The target was acyl-CoA thioester hydrolase.

Target sequence: MTGRAATGQEAPHAGGRESRSDLRVRYAETDAMGVAHHANYPVWFEVGRSDLMRELGLPYSEVEARGYFLMLSGLNVEYRRAARYDDALTLLTRVSALRSRTVTFSYALLRGDELLATGETRHIATDRQYRPARLPGDVVALLGG

Starting minibinder sequence: MTDEEKTQLALSLIKNGRTDDGMKIILAMAFEMNNEQRRALYLRAQRAAKANGNADFLEFVEEVYEEVLGEPIPEN

Structure prediction before any mutation:
Amino acid sequence: MTGRAATGQEAPHAGGRESRSDLRVRYAETDAMGVAHHANYPVWFEVGRSDLMRELGLPYSEVEARGYFLMLSGLNVEYRRAARYDDALTLLTRVSALRSRTVTFSYALLRGDELLATGETRHIATDRQYRPARLPGDVVALLGG
Amino acid sequence: MTDEEKTQLALSLIKNGRTDDGMKIILAMAFEMNNEQRRALYLRAQRAAKANGNADFLEFVEEVYEEVLGEPIPEN
Repeated sequence: MTGRAATGQEAPHAGGRESRSDLRVRYAETDAMGVAHHANYPVWFEVGRSDLMRELGLPYSEVEARGYFLMLSGLNVEYRRAARYDDALTLLTRVSALRSRTVTFSYALLRGDELLATGETRHIATDRQYRPARLPGDVVALLGG
Repeated sequence: MTDEEKTQLALSLIKNGRTDDGMKIILAMAFEMNNEQRRALYLRAQRAAKANGNADFLEFVEEVYEEVLGEPIPEN
């Protein structure tokens, strides 16, 4: 288990929808040895959570047009094996925790059946003035669902 | 402005009903802190929220404590 259970109320978020994003490691993402720079992983995670949000009917552009922003407040990456130039990767993304002002996404990055990395991004919802704000009830329902 | 001065400003804003502005200051401070410092800040914020009866700020503090520190905030 990579995180704690939700406080006070066990949210059913762990059994929610899992999104699949297909990625290919690009030359610009690698060092001279063809190994992907670790700084690319958060960018790949962003692709994954953007895909998941879109699949849920909540593309980031729509959430932002409604005046809500998911500010990245934390990032964890566990690197297990290197990704290399031209690898075909599968990124699995899900919502792993959800409250009124906070959302956590979890990630698994694979090459075929091989787990290359796991990760987590934690977010605080804000308004346009970057003050913490409650997500609308419909958004919370879709993220939980 | 020192961390103590920022904390007093944030808690004053919370006491006076400017909860969103106080929350913004708390988050900005915590961004620059290690987890031991964050724990202390959030526990102090929790006590202030309870003393002021500010349920909205209390919920925020409890949410972000768990989100950031990975454990439920202690009752006090």

All structures and outcomes described here were predicted by computer, and none was tested experimentally.

The first mutant, M23V in the binder's helix 2, was expected to reduce affinity relative to the starting design, which served as the baseline. Valine is shorter than methionine and less suited to a helix, but neither design could be placed reliably on the target, so no contact explained the result.

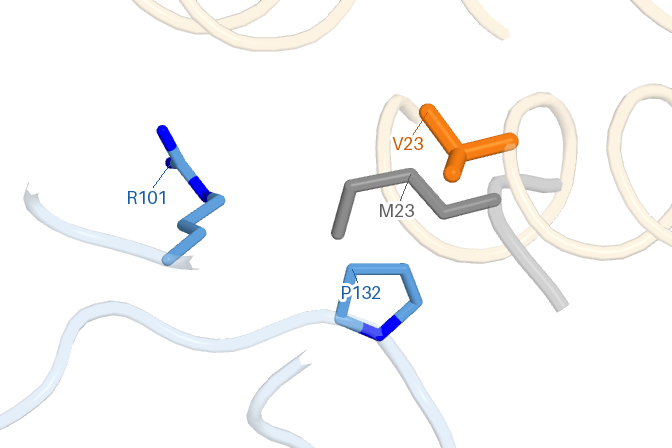
Binder change M23V with target R101 and P132, showing the old side chain in gray, the new one in orange and target residues in blue. In every panel, a dashed line is a polar contact in that particular model; the text counts only contacts that most of the models share.

K24T, also in helix 2, lowered the expected affinity. It exchanged a long, positive side chain for a short, neutral one. With the binding arrangement still uncertain, the cause remained open.

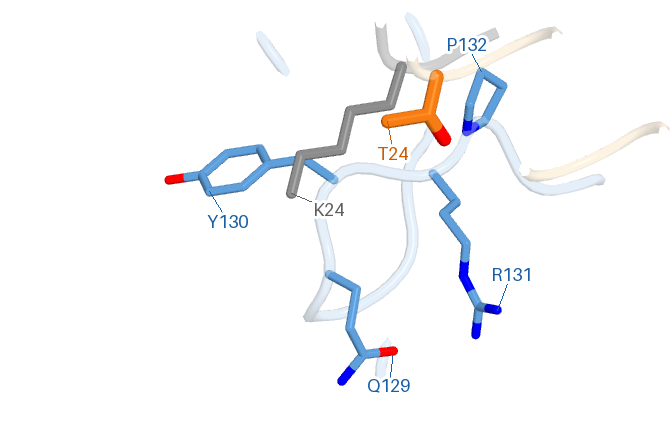
K24T with target Q129, Y130, R131 and P132.

In helix 4, F60E was expected to reduce affinity. Replacing an aromatic ring with a charge may have cost hydrophobic packing, though there were no dependable contacts to confirm this.

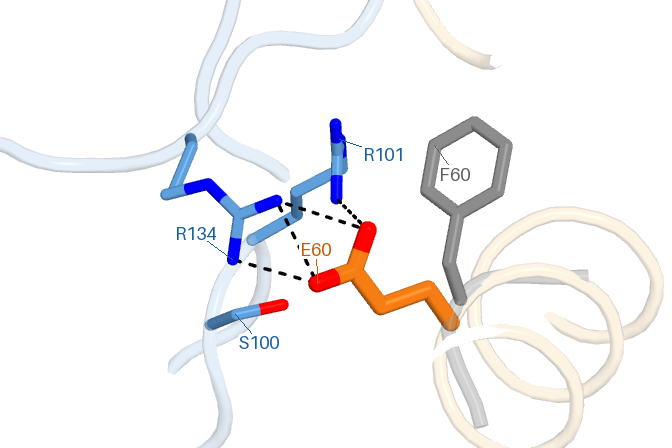
F60E with target S100, R101 and R134, the old binder overlaid on the new pose.

The next mutant combined D56L and E63L in helix 4, and predicted affinity fell. Two acidic side chains became hydrophobic at once, and the binder's placement stayed unresolved, so neither change could be blamed individually.

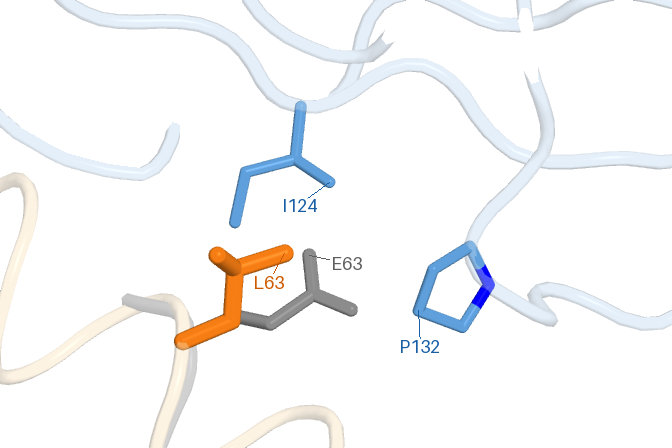
E63L with target I124 and P132, the old binder overlaid on the new pose.

P72S, in a binder loop, was expected to leave affinity about the same. Serine allows more backbone movement than proline, but neither version settled convincingly against the target. The baseline kept its proline.

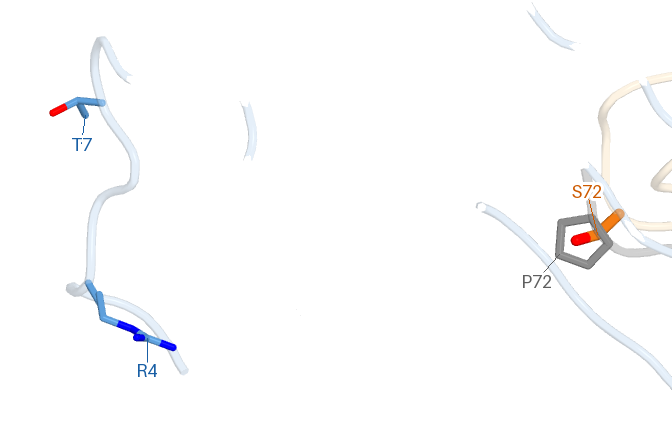
P72S with target R4 and T7.

For E59Y in helix 4, the prediction was reduced affinity. A negative charge gave way to a bulky ring, again without trustworthy contacts to interpret. The starting design remained the baseline.

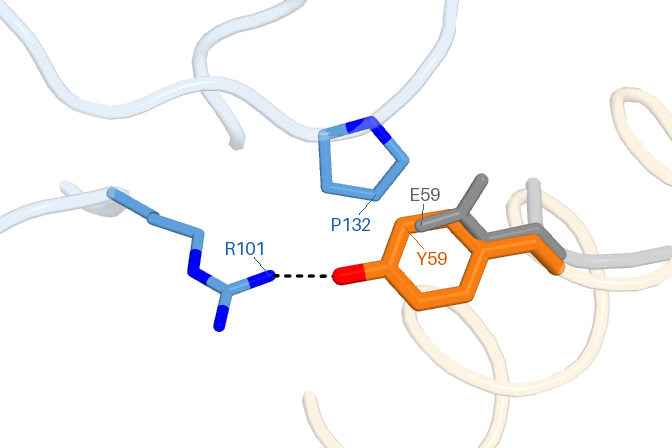
E59Y with target R101 and P132, the old binder overlaid on the new pose.

V68F, in helix 4, was expected to enhance affinity. The binder now took up a well-defined position, with F68 resting against I124 on a target strand. The larger side chain plausibly reached a hydrophobic surface that valine covered poorly. This mutant became the baseline.

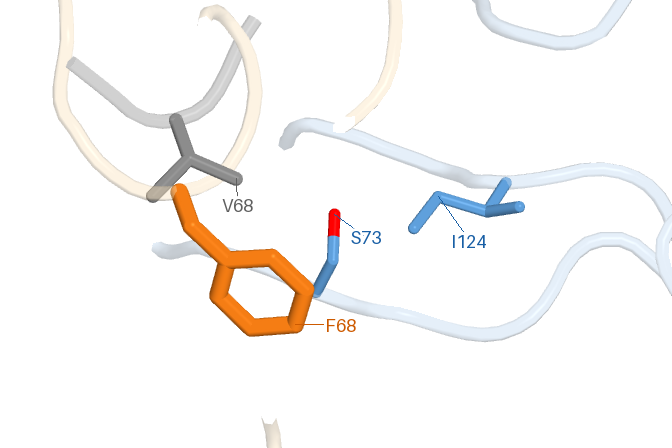
V68F with target S73 and I124.

One helical turn away, V64A made little difference to expected affinity. Binder V64 had packed against target I124, whereas alanine only grazed it, and binder E63 lost a hydrogen bond to the backbone of target T102. Valine's extra bulk therefore seemed dispensable, but the baseline was left as it was.

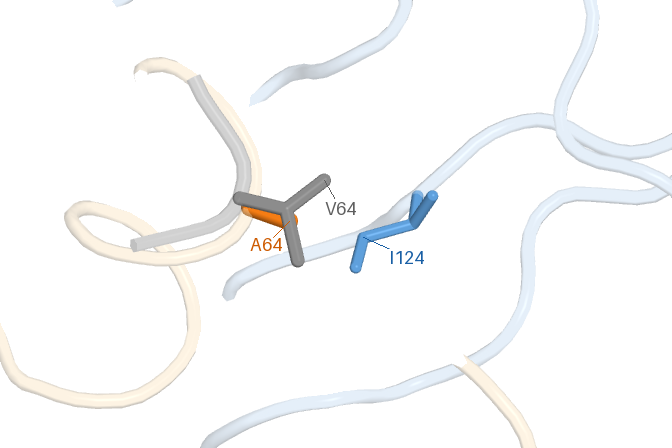
V64A with target I124.

The helix 4 change E67Q enhanced predicted affinity. Glutamate had packed against target T102 and I124, with one hydrogen bond to the backbone of target H123 and another from its own backbone to target R122. Glutamine kept these and added hydrogen bonds to target T104 and the V103 backbone, a bond from its own backbone to target S73, and packing against R122. Nearby, binder E63 replaced E59 as a salt-bridge partner of target R101 and gained packing against T102.

An amide can both donate and accept hydrogen bonds, whereas a charged carboxylate only accepts them, which probably made glutamine a better match for the backbone groups of these strands. E67Q joined V68F in the baseline.

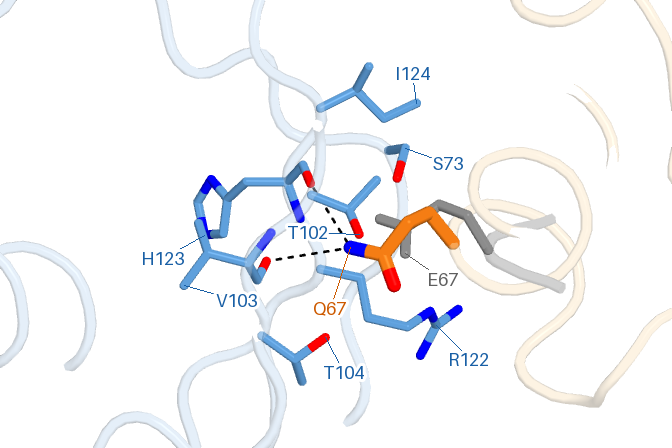
E67Q with target S73, T102, V103, T104, R122, H123 and I124.

With D56E in helix 4, affinity was expected to hold steady. Aspartate had formed salt bridges with target R101 and R134, and the longer glutamate kept only the first. Binder E59 regained its bridge to R101, while binder M23 lost its packing there. These shifts may have roughly cancelled, and the baseline retained D56.

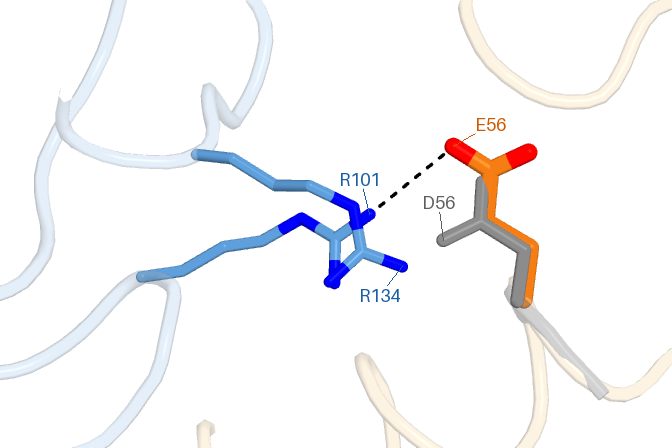
D56E with target R101 and R134.

F60L, in helix 4, was expected to reduce affinity sharply. The phenylalanine had lain against target R101 and P132, and with leucine the binder no longer had a reliable placement. Since glutamate had also fared poorly here, the ring's size and flat shape seemed to matter beyond hydrophobicity alone. F60 stayed.

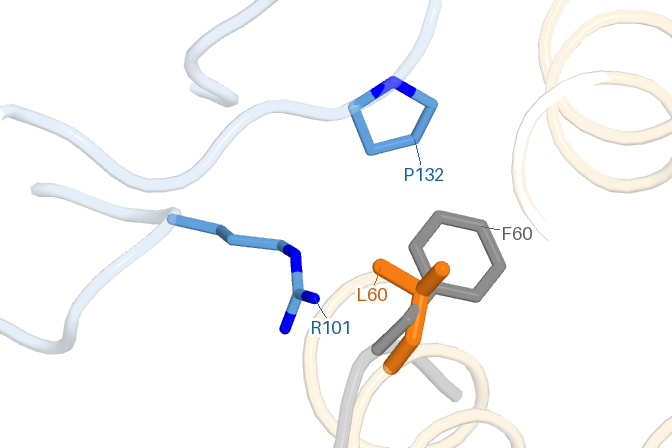
F60L with target R101 and P132.

Together, E63D and V64A in helix 4 were expected to enhance affinity greatly. Binder E63 had packed against target R99, R101 and T102, hydrogen-bonded to T102 and the backbone from S100 to T102, and formed a salt bridge with R101. The shorter D63 kept the packing against R99 and instead formed salt bridges with target R4 and R99. A64 again made only glancing contact with target I124. Binder E59 recovered its bridge to R101, while binder F60 lost its packing against that residue.

The acidic side chains may have become better distributed among the target's arginines, outweighing the lost hydrogen bonds. V64A had been neutral on an earlier baseline, but E63D was never tried alone, so the credit stayed with the pair. Both changes were carried forward.

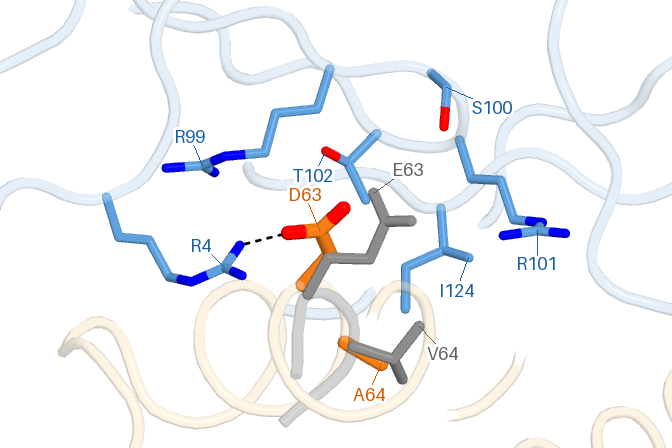
E63D and V64A with target R4, R99, S100, R101, T102 and I124.

D56Y in helix 4 brought a large reduction in expected affinity. Tyrosine lay against target R134 but gave up the salt bridges to both R101 and R134. Elsewhere, binder D21 lost its bridge to target R131, and binder M23 and L27 lost their packing against target R101 and I124, respectively. New packing of binder D63 against target T102 and a hydrogen bond from the F68 backbone to target R122 apparently did not compensate. Given that glutamate had been tolerated, negative charge looked important at this position, and D56 was kept.

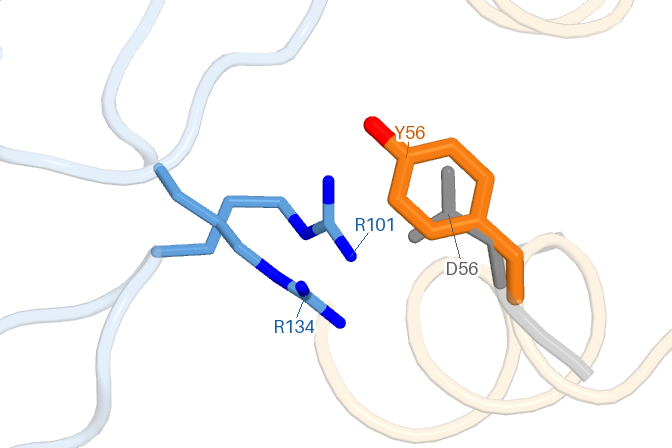
D56Y with target R101 and R134.

In helix 2, F31P was expected to reduce affinity. Phenylalanine had covered the target strand residues M71, L72 and S73, while proline made no lasting contact, although binder L27 and F68 now reached M71. Losing the ring probably hurt, as may proline's tendency to disrupt a helix. The change was not adopted.

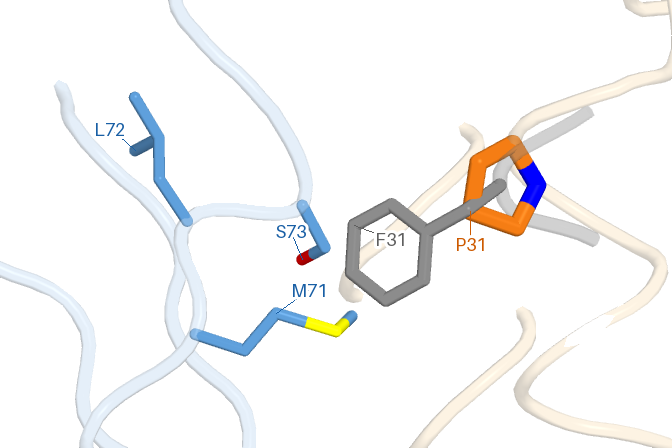
F31P with target M71, L72 and S73.

At the same position, F31Y left predicted affinity essentially unchanged. Tyrosine preserved the packing against target M71, L72 and S73 and added a hydrogen bond to the L72 backbone. The ring seemed to do the useful work, with the new bond perhaps only repaying the cost of removing water from the hydroxyl. The baseline kept F31.

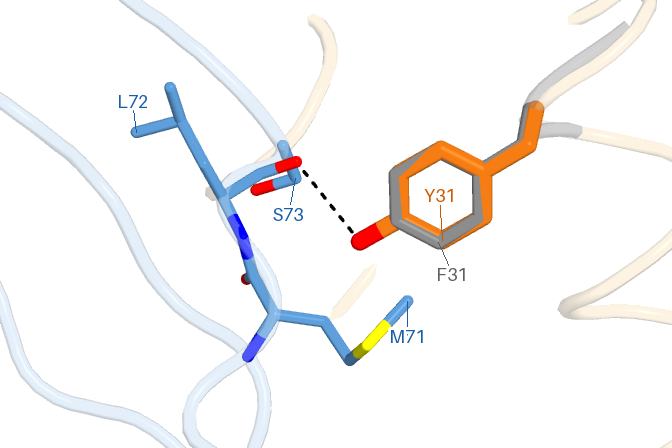
F31Y with target M71, L72 and S73.

E62W, in helix 4, was expected to have little effect on affinity. Glutamate's salt bridge with target R4 gave way to tryptophan packing against target G3 and R4, plus a hydrogen bond from the binder backbone to R4. Binder E59 also lost its bridge to target R101. The new contacts appeared to offset the lost charge pairs, and E62 remained.

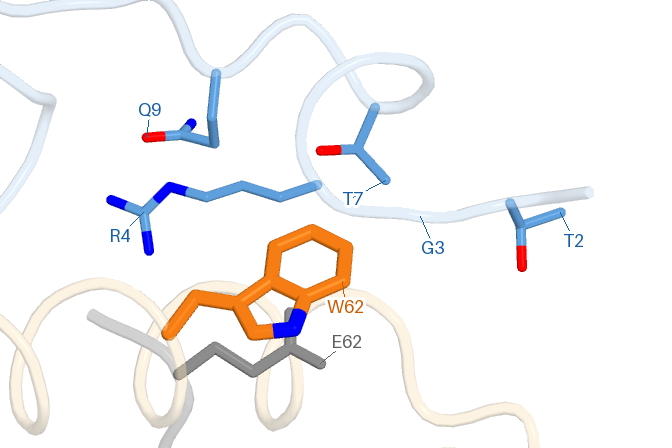
E62W with target T2, G3, R4, T7 and Q9.

The helix 2 change K24D was expected to reduce affinity substantially. Lysine had hydrogen-bonded to the backbone of target Q129 and lain alongside target R131, whereas aspartate left the binder's position uncertain. Like threonine earlier, aspartate probably lacked the reach to donate that bond, and its carboxylate had no hydrogen to offer in any case. K24 was retained.

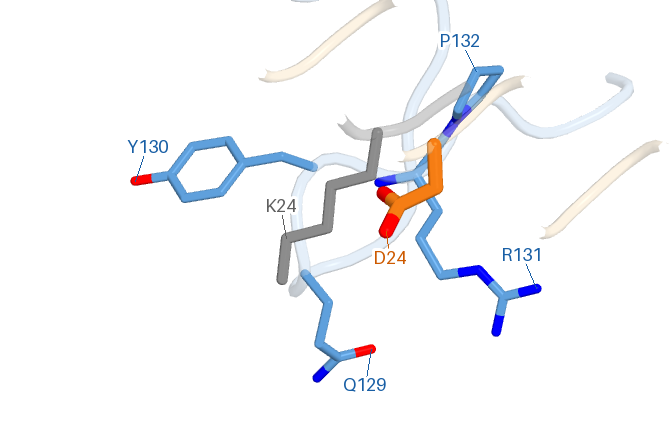
K24D with target Q129, Y130, R131 and P132.

The best design overall carried E63D, V64A, E67Q and V68F, a combination expected to enhance affinity greatly over the starting design. Its interface was predicted with confidence.

Final sequence: MTDEEKTQLALSLIKNGRTDDGMKIILAMAFEMNNEQRRALYLRAQRAAKANGNADFLEFVEDAYEQFLGEPIPEN

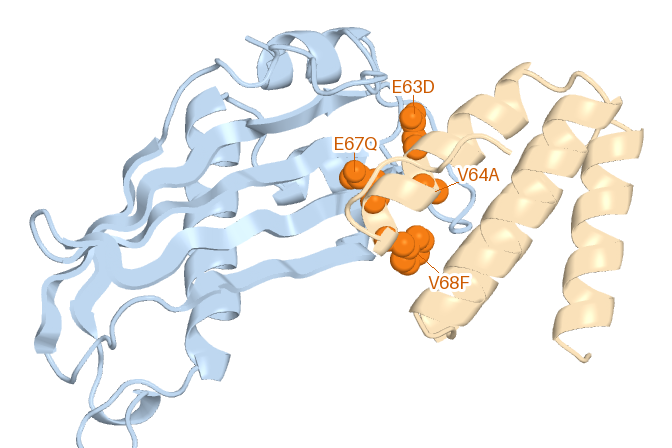
The whole final complex, with the target in pale blue, the binder in pale orange and side chains that differ from the start as orange spheres.

Taken together, the predictions favored a binder that presented hydrophobic side chains from helices 2 and 4 to the target's strands and adjoining loops. Aromatic rings suited binder position 68 against target S73 and I124, position 60 against target P132, and position 31 against target M71 to S73, where tyrosine served about as well as phenylalanine. Binder M23 and L27 added packing around target P132, and alanine sufficed at position 64.

The favored polar contacts came from long hydrogen-bond donors and well-placed acids. Glutamine at binder position 67 matched the strand backbone at target V103 and H123, and lysine at 24 reached the backbone of target Q129. Either acid suited position 56, near target R101 and R134, while aspartate at 63, paired with A64, engaged target R4 and R99. Binder D21, E59, E62 and E66 made further salt bridges to target arginines, though E62 was replaceable by tryptophan. The predictions argued against removing the ring at 60, putting proline at 31, shortening the side chains at 23 or 24, or trading the acids at 56 or 59 for bulky, uncharged residues.